Interviewer: The target is a nucleotidyltransferase family protein from Actinomycetes.

Target sequence: MRPSVLLRARRDEVLAALARIGAKDPWVFGSVARGEDDPGSDLDLLVTFPPDADIVTLLTLEEELAKILTVPVDVVSSGSSGRVLDRARAEAVPL

Starting nanobody, numbered sequentially like the target: EVQLVESGGGVVQPGGSLRLSCVASRITVSDGAMAWYRQTPGNQRDWLATITSRGKLVYADSVKGRFTVSRDNAKNTVYLQMNSLRPEDTALYYCRDLLSGYWGQGTLVTVSS

Here is the predicted structure of the unmutated complex.
């Protein structure tokens, strides 16, 4: 099943997981944002973390969301830098 | 209740290698993210490496290139291969299941000059 369909079905659970850790402003980017996802696609998210979050917070969130959605989830922090963030900002759509 | 048992620690010379094991029970190591940490006396536990359920490998800068995390799903075991060991790697090493937050008891690594 495509990640776009799974995200639509489980949107409230995803938002609850983000809220639990204080994460905000979720955006989707990549193939889902472009309407090009297939059953093998990842879900790519752009998320704003609280100031005290670290890499373990991000990895734990990815794991939690992957269990909720049953697809791989890649999370990019809005506080990061580099080509991935630049691409994410250019194509991101609201969750 | 999740139980994690680390083993494989010992005394090695600088430049040496060790492989640590973390055997899990009541969870499946491939169903979540498993991490390695270490702790020196008087300090907080430092994150070193994580293997996610899909096999993504992430390392702290301090160990990247020297340490490798892996797992054997048939044995429900996570490994930390430590190469090019230095005296500053002397610590108590722990595995952790990130989803449950449970820790093992730790295994001691001593790198003596």
């Amino acid at each position: 099943m495509r990640p776009s369909v799974l995200l639509r079905a489980r949107r409230d659970e995803v938002l609850a997981a983000l809220a639990r850790i204080g994460a905000k402003d979720p955006w989707v980017f990549g193939s889902v944002a472009r309407g090009e996802d297939d059953p093998g696609s990842d879900l790519d998210l752009l998320v704003t973390f609280p100031p005290d979050a670290d890499i373990v917070t991000l990895l734990t969130l990815e794991e939690e969301l992957a269990k909720i959605l049953t697809v791989p989830v890649d999370v990019v922090s809005s506080g990061s830098s580099g080509r991935v963030l630049d691409r994410a900002r250019a194509e991101a759509v609201p969750l | 209740e999740v139980q994690l048992v680390e083993s494989g620690g010992g005394v090695v010379q600088p430049g040496g290698s060790l492989r640590l094991s973390c055997v899990a029970s009541r969870i499946t190591v491939s169903d979540g993210a498993m991490a390695w940490y270490r702790q020196t006396p008087g300090n907080q536990r430092d994150w070193l490496a994580t293997i996610t359920s899909r096999g993504k490998l992430v390392y702290a800068d301090s160990v990247k290139g020297r340490f490798t995390v892996s797992r054997d799903n048939a044995k429900n075991t996570v490994y930390l291969q430590m190469n090019s060991l230095r005296p500053e790697d002397t610590a108590l090493y722990y595995c952790r299941d990130l989803l449950s937050g449970y820790w093992g008891q730790g295994t001691l690594v001593t790198v003596s000059s």

Designer: Every structure and binding effect discussed here is predicted, and none is measured.

Interviewer: What does the first trial, G32R in the binder's CDR1, do?

Designer: It ranks far worse than the starting design, which remains the reference. Gly32 only grazes target Glu63, and with arginine there the binder cannot be placed reliably, so there are no new contacts to explain why.

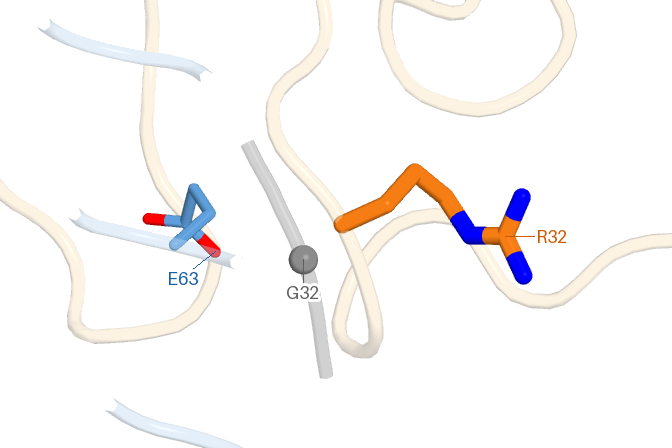
G32R beside target Glu63, with the old residue gray, the new one orange and the target blue. In every panel, a dashed line is a polar contact in that particular model; the text follows the consensus of the predictions, so the two can differ.

Interviewer: What about R54W, in CDR2?

Designer: The predicted effect is positive, and this becomes the reference. Arg54 forms salt bridges with target Asp42 and Asp74 and rests against Pro72. Tryptophan instead lies against Ala66 on the target helix, while binder Asp31 gains a backbone hydrogen bond to target Lys67. A broad ring against the helix may be worth more than salt bridges, which compete with water.

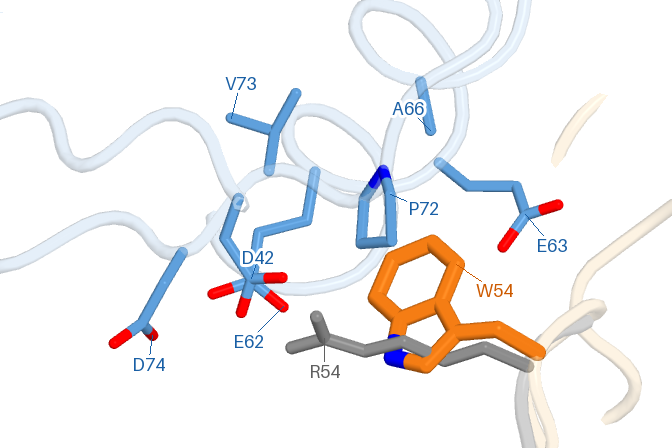
R54W with target Asp42, Ala66, Pro72 and Asp74.

Interviewer: And G32R together with W54G?

Designer: The modelled interface deteriorates sharply. No dependable pose emerges. Glycine removes the ring that meets target Ala66, but G32R is already damaging alone, so the cost of W54G cannot be separated out.

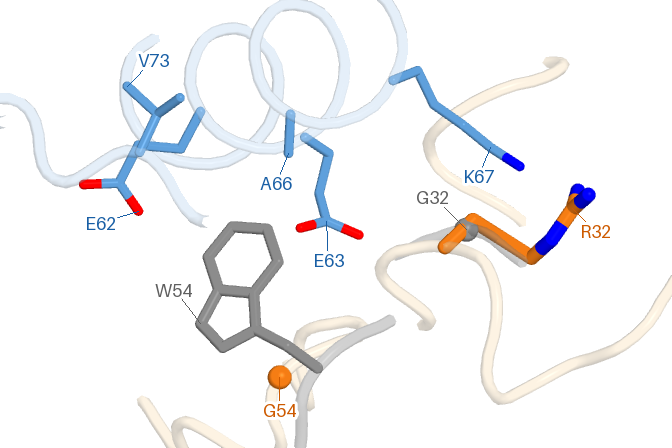
W54G and G32R near target Glu63, Ala66 and Lys67.

Interviewer: Suppose G32R is paired with T52I, in CDR2.

Designer: That ranks worse than the reference. Thr52 hardly reaches target Glu63, whereas isoleucine settles against target Leu59. Arg32, like glycine, only brushes Glu63. The contacts don't explain the decline, though the first trial makes arginine the likelier cause.

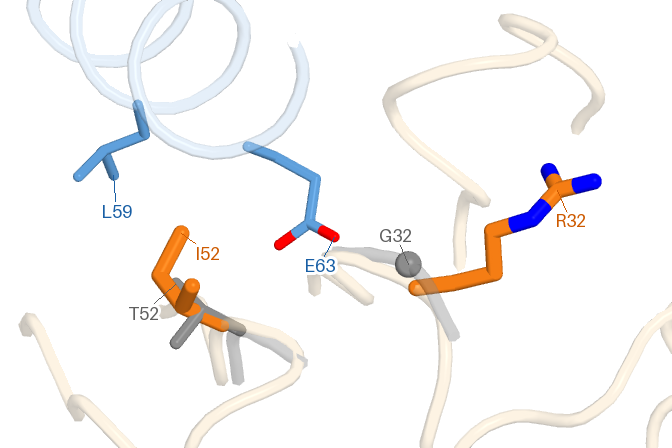
T52I and G32R with target Leu59 and Glu63.

Interviewer: How does T52R fare?

Designer: It is expected to help, and joins R54W in the reference. Threonine's marginal contact gives way to a salt bridge with target Glu62. Binder Lys56 loses its own bridge to that glutamate, and Trp54 gains contact with target Val73. The longer side chain seems to let position 52 engage the helix's acidic patch.

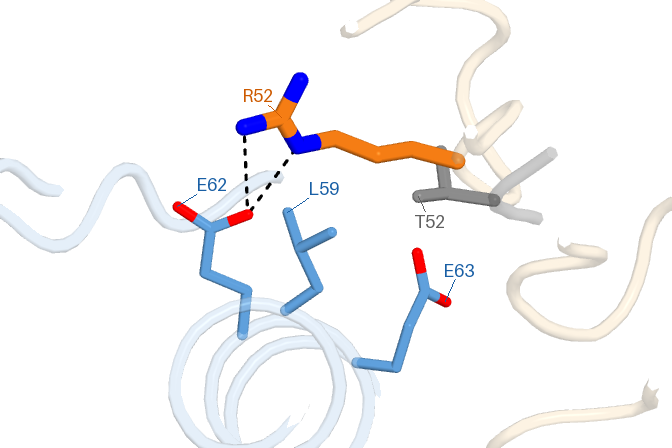
T52R with target Leu59, Glu62 and Glu63.

Interviewer: What happens next door, with S53E?

Designer: The predicted effect is strongly negative. Ser53 holds target Glu63 through backbone and side-chain hydrogen bonding, and the variant has no trustworthy pose. Glutamate removes the hydroxyl and would put a larger, negative group beside another carboxylate, which is plausibly the trouble.

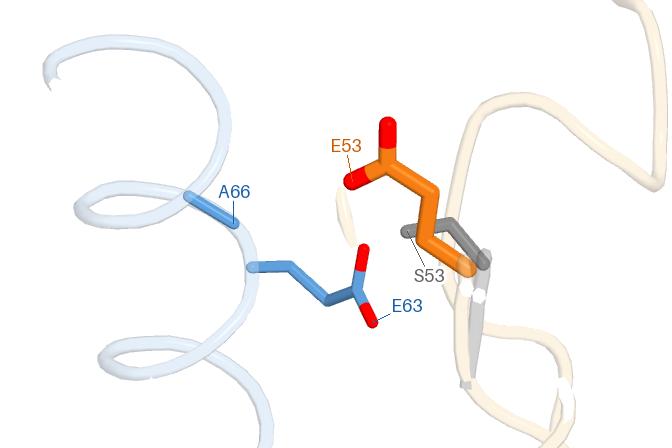
S53E laid onto the reference pose, with target Glu63 and Ala66.

Interviewer: And D31R in CDR1, combined with R52H?

Designer: The modelled interface improves, and both changes enter the reference. His52 trades arginine's salt bridge for packing against target Leu59 and Glu62, plus hydrogen bonds to Glu62 and Glu63. Binder Trp54 picks up target Glu63 and lets go of Val73. Position 31 only skims Glu63 before and after.

Histidine's compact, polar ring seems suited to a spot where a leucine borders acidic residues. However, Arg31 could also contribute through long-range attraction, and this trial isolates neither change.

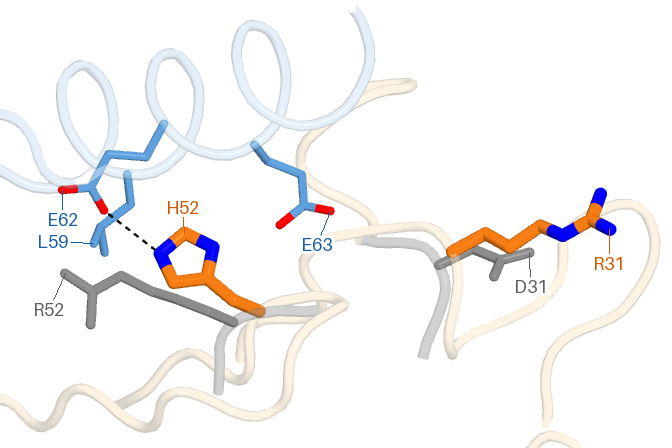
R52H and D31R with target Leu59, Glu62 and Glu63.

Interviewer: What comes of G32H with W54M?

Designer: The pair ranks far worse. In the reference, Trp54 covers target Glu62, Glu63, Ala66 and Pro72. Methionine keeps Ala66 and Pro72 but exchanges the glutamates for Thr70 and Val71, while His32 stays at the fringe of Glu63.

Binder Thr50 loses target Leu59, and His52 loses its hydrogen bond to Glu63. Binder Arg31 and Leu99 now reach target Lys67, and Lys56 bridges to Glu62, but these gains apparently cannot offset the central losses. Either change could be responsible.

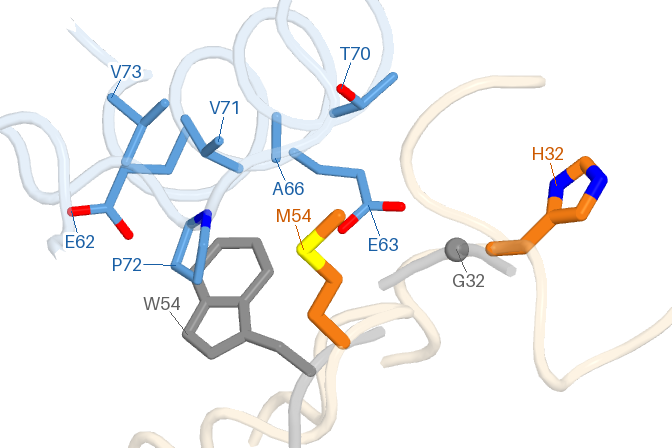
W54M and G32H with target Glu62, Glu63, Ala66, Thr70, Val71 and Pro72.

Interviewer: How about L98I, in CDR3?

Designer: It is expected to hurt considerably. Leu98 sits against target Val56, whereas isoleucine meets Thr60. Binder Trp47 also loses Val56, Val58 loses target Leu59, and Leu99 loses target Glu64, although Arg31 and Leu99 gain Lys67. Branching closer to the backbone may unsettle the fit across the hydrophobic patch, even with no difference in size.

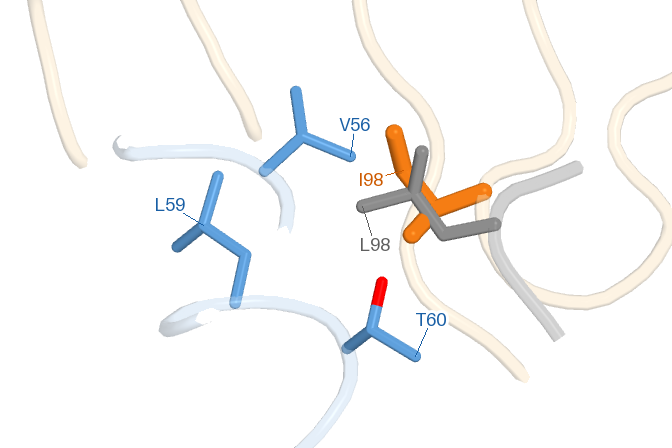
L98I with target Val56, Leu59 and Thr60.

Interviewer: What do S53E and W54K do together?

Designer: Their predicted effect is heavily negative, and the binder's position becomes uncertain. The pair removes both the hydroxyl that bonds to target Glu63 and the ring lying over Glu62, Glu63, Ala66 and Pro72. A neighbouring positive charge evidently does not rescue Glu53.

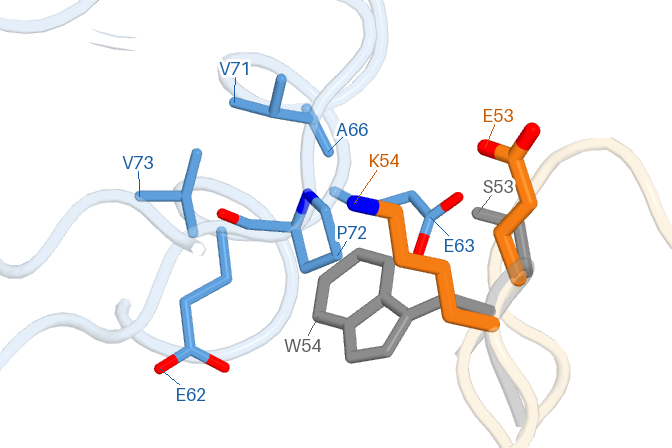
W54K and S53E laid onto the reference pose, with target Glu62, Glu63, Ala66 and Pro72.

Interviewer: And G32K with R96Y, in CDR3?

Designer: The modelled interface deteriorates markedly. Gly32 and Arg96 lightly touch target Glu63 and Val56 respectively, and neither replacement keeps a consistent contact. Binder Leu98 moves from target Val56 to Leu59. That loss echoes L98I and may matter, but it cannot be assigned to one change.

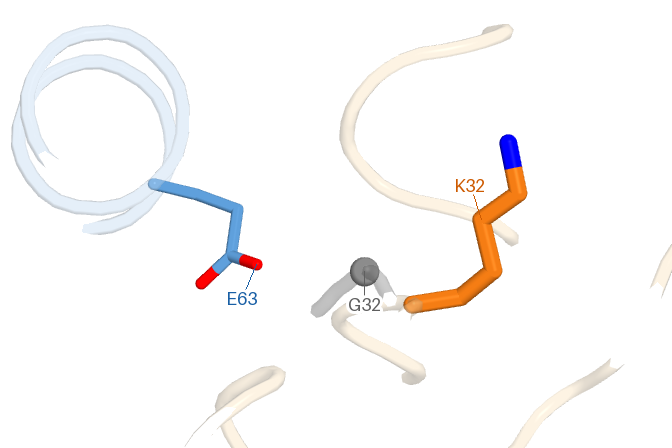
G32K beside target Glu63.

Interviewer: What about G32T plus S53P?

Designer: This ranks far below the reference, with no reliable pose. Proline has neither a hydroxyl nor a backbone NH, so it probably cannot reproduce serine's bonding to target Glu63. Threonine replaces a glycine close to the same glutamate and may add its own cost.

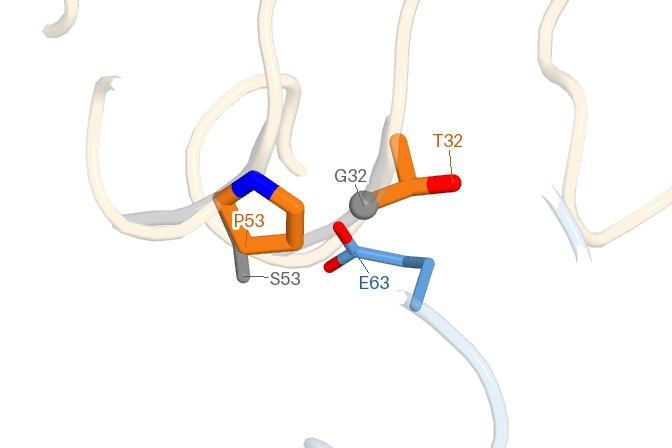
S53P and G32T laid onto the reference pose, with target Glu63.

Interviewer: How does A33S, in CDR1, do alongside S53Y?

Designer: The combination is expected to hurt badly. Ala33 nestles against target Glu63 while Ser53 bonds to it, and neither new residue has a lasting target contact. The binder shifts, losing the His52 hydrogen bond to Glu63 and the contacts of Leu98 with target Val56 and Leu99 with target Glu64. This suggests that the fit around Glu63 helps set the whole pose.

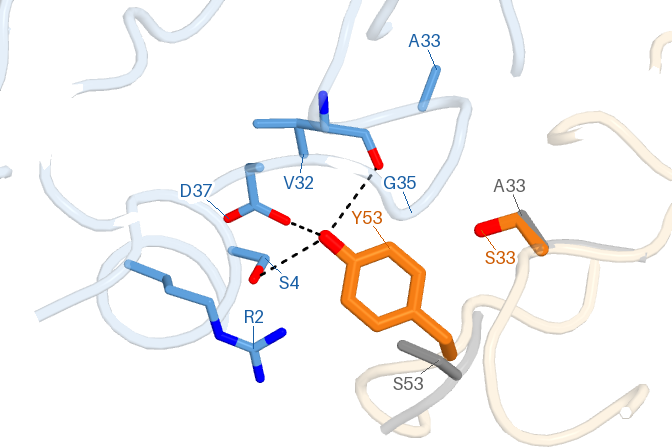
S53Y and A33S, with the old binder laid onto the new pose, near target Arg2, Ser4, Val32 and Asp37.

Interviewer: And S53Y alone?

Designer: It also ranks far worse, so the damage does not require A33S. No convincing pose is found. Tyrosine has a hydroxyl, but at the end of a bulky ring it is probably too far out to bond with target Glu63 as serine does.

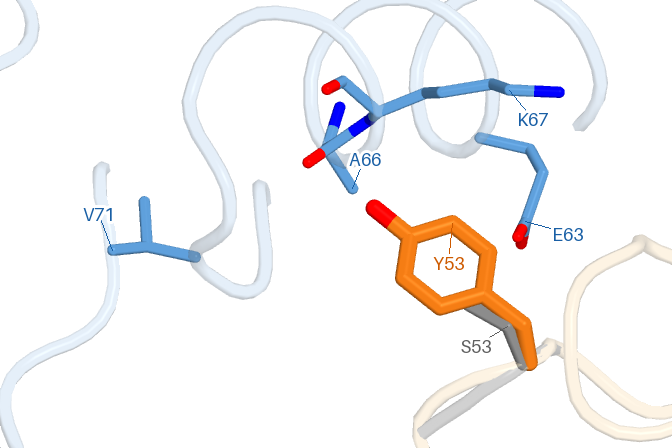
S53Y laid onto the reference pose, with target Glu63, Ala66, Lys67 and Val71.

Interviewer: What does L98F do?

Designer: The modelled interface deteriorates substantially. Phenylalanine keeps leucine's contact with target Val56 and adds Leu59, but binder Leu99 loses target Glu63 and Glu64. The larger ring may lever its neighbour off the helix.

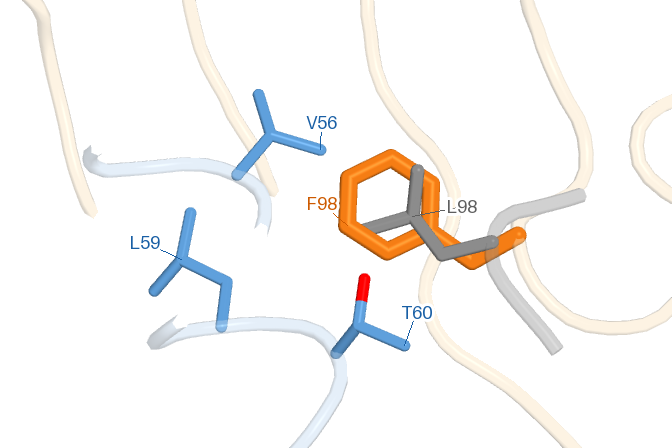
L98F with target Val56, Leu59 and Thr60.

Interviewer: And G32D?

Designer: The predicted effect is about neutral, and the reference keeps glycine. Aspartate likewise only grazes target Glu63, while binder Arg31 gains a backbone hydrogen bond to target Lys67 and Leu99 leans on that lysine. Position 32 can therefore accept a side chain, though the contacts don't establish why this one is tolerated.

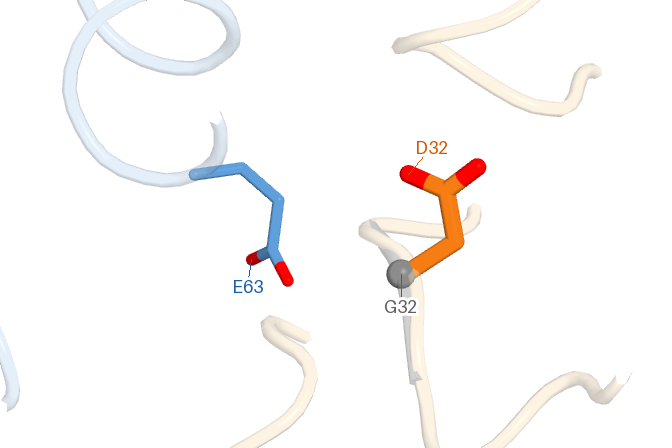
G32D beside target Glu63.

Interviewer: Which design is best overall?

Designer: The one carrying D31R, T52H and R54W. It ranks far better than the start, and its interface is predicted with confidence.

Final sequence: EVQLVESGGGVVQPGGSLRLSCVASRITVSRGAMAWYRQTPGNQRDWLATIHSWGKLVYADSVKGRFTVSRDNAKNTVYLQMNSLRPEDTALYYCRDLLSGYWGQGTLVTVSS

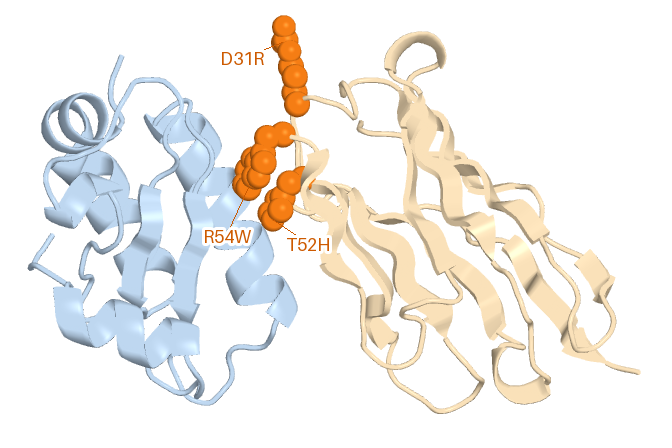
The final complex, with the target pale blue, the binder pale orange and the side chains of D31R, T52H and R54W as orange spheres.

Interviewer: So what does this target want from a binder?

Designer: The predictions favor a close fit along a helical surface that is partly hydrophobic and partly acidic. Target Ile55, Val56 and Leu59 are covered by the binder's framework residues Trp47, Thr50 and Val58, together with Leu98. Leucine is clearly preferred at 98 over isoleucine or phenylalanine.

Target Glu63 is the polar centre, hydrogen-bonded by binder His52 and Ser53 and flanked by Ala33 and Leu99. The favored CDR2 has a hydrogen-bonding ring at 52, a small hydroxyl side chain at 53 and a broad aromatic at 54 over target Ala66 and Pro72, with Lys56 pairing with target Asp74.

The predictions argue against acidic or bulky residues at binder position 53 and arginine at 32, where glycine or aspartate serves. Proline at 53 and histidine, lysine or threonine at 32 are suspect, though seen only in paired changes. Extra contacts at the edge are not expected to repay a loosened fit around target Val56, Leu59 and Glu63.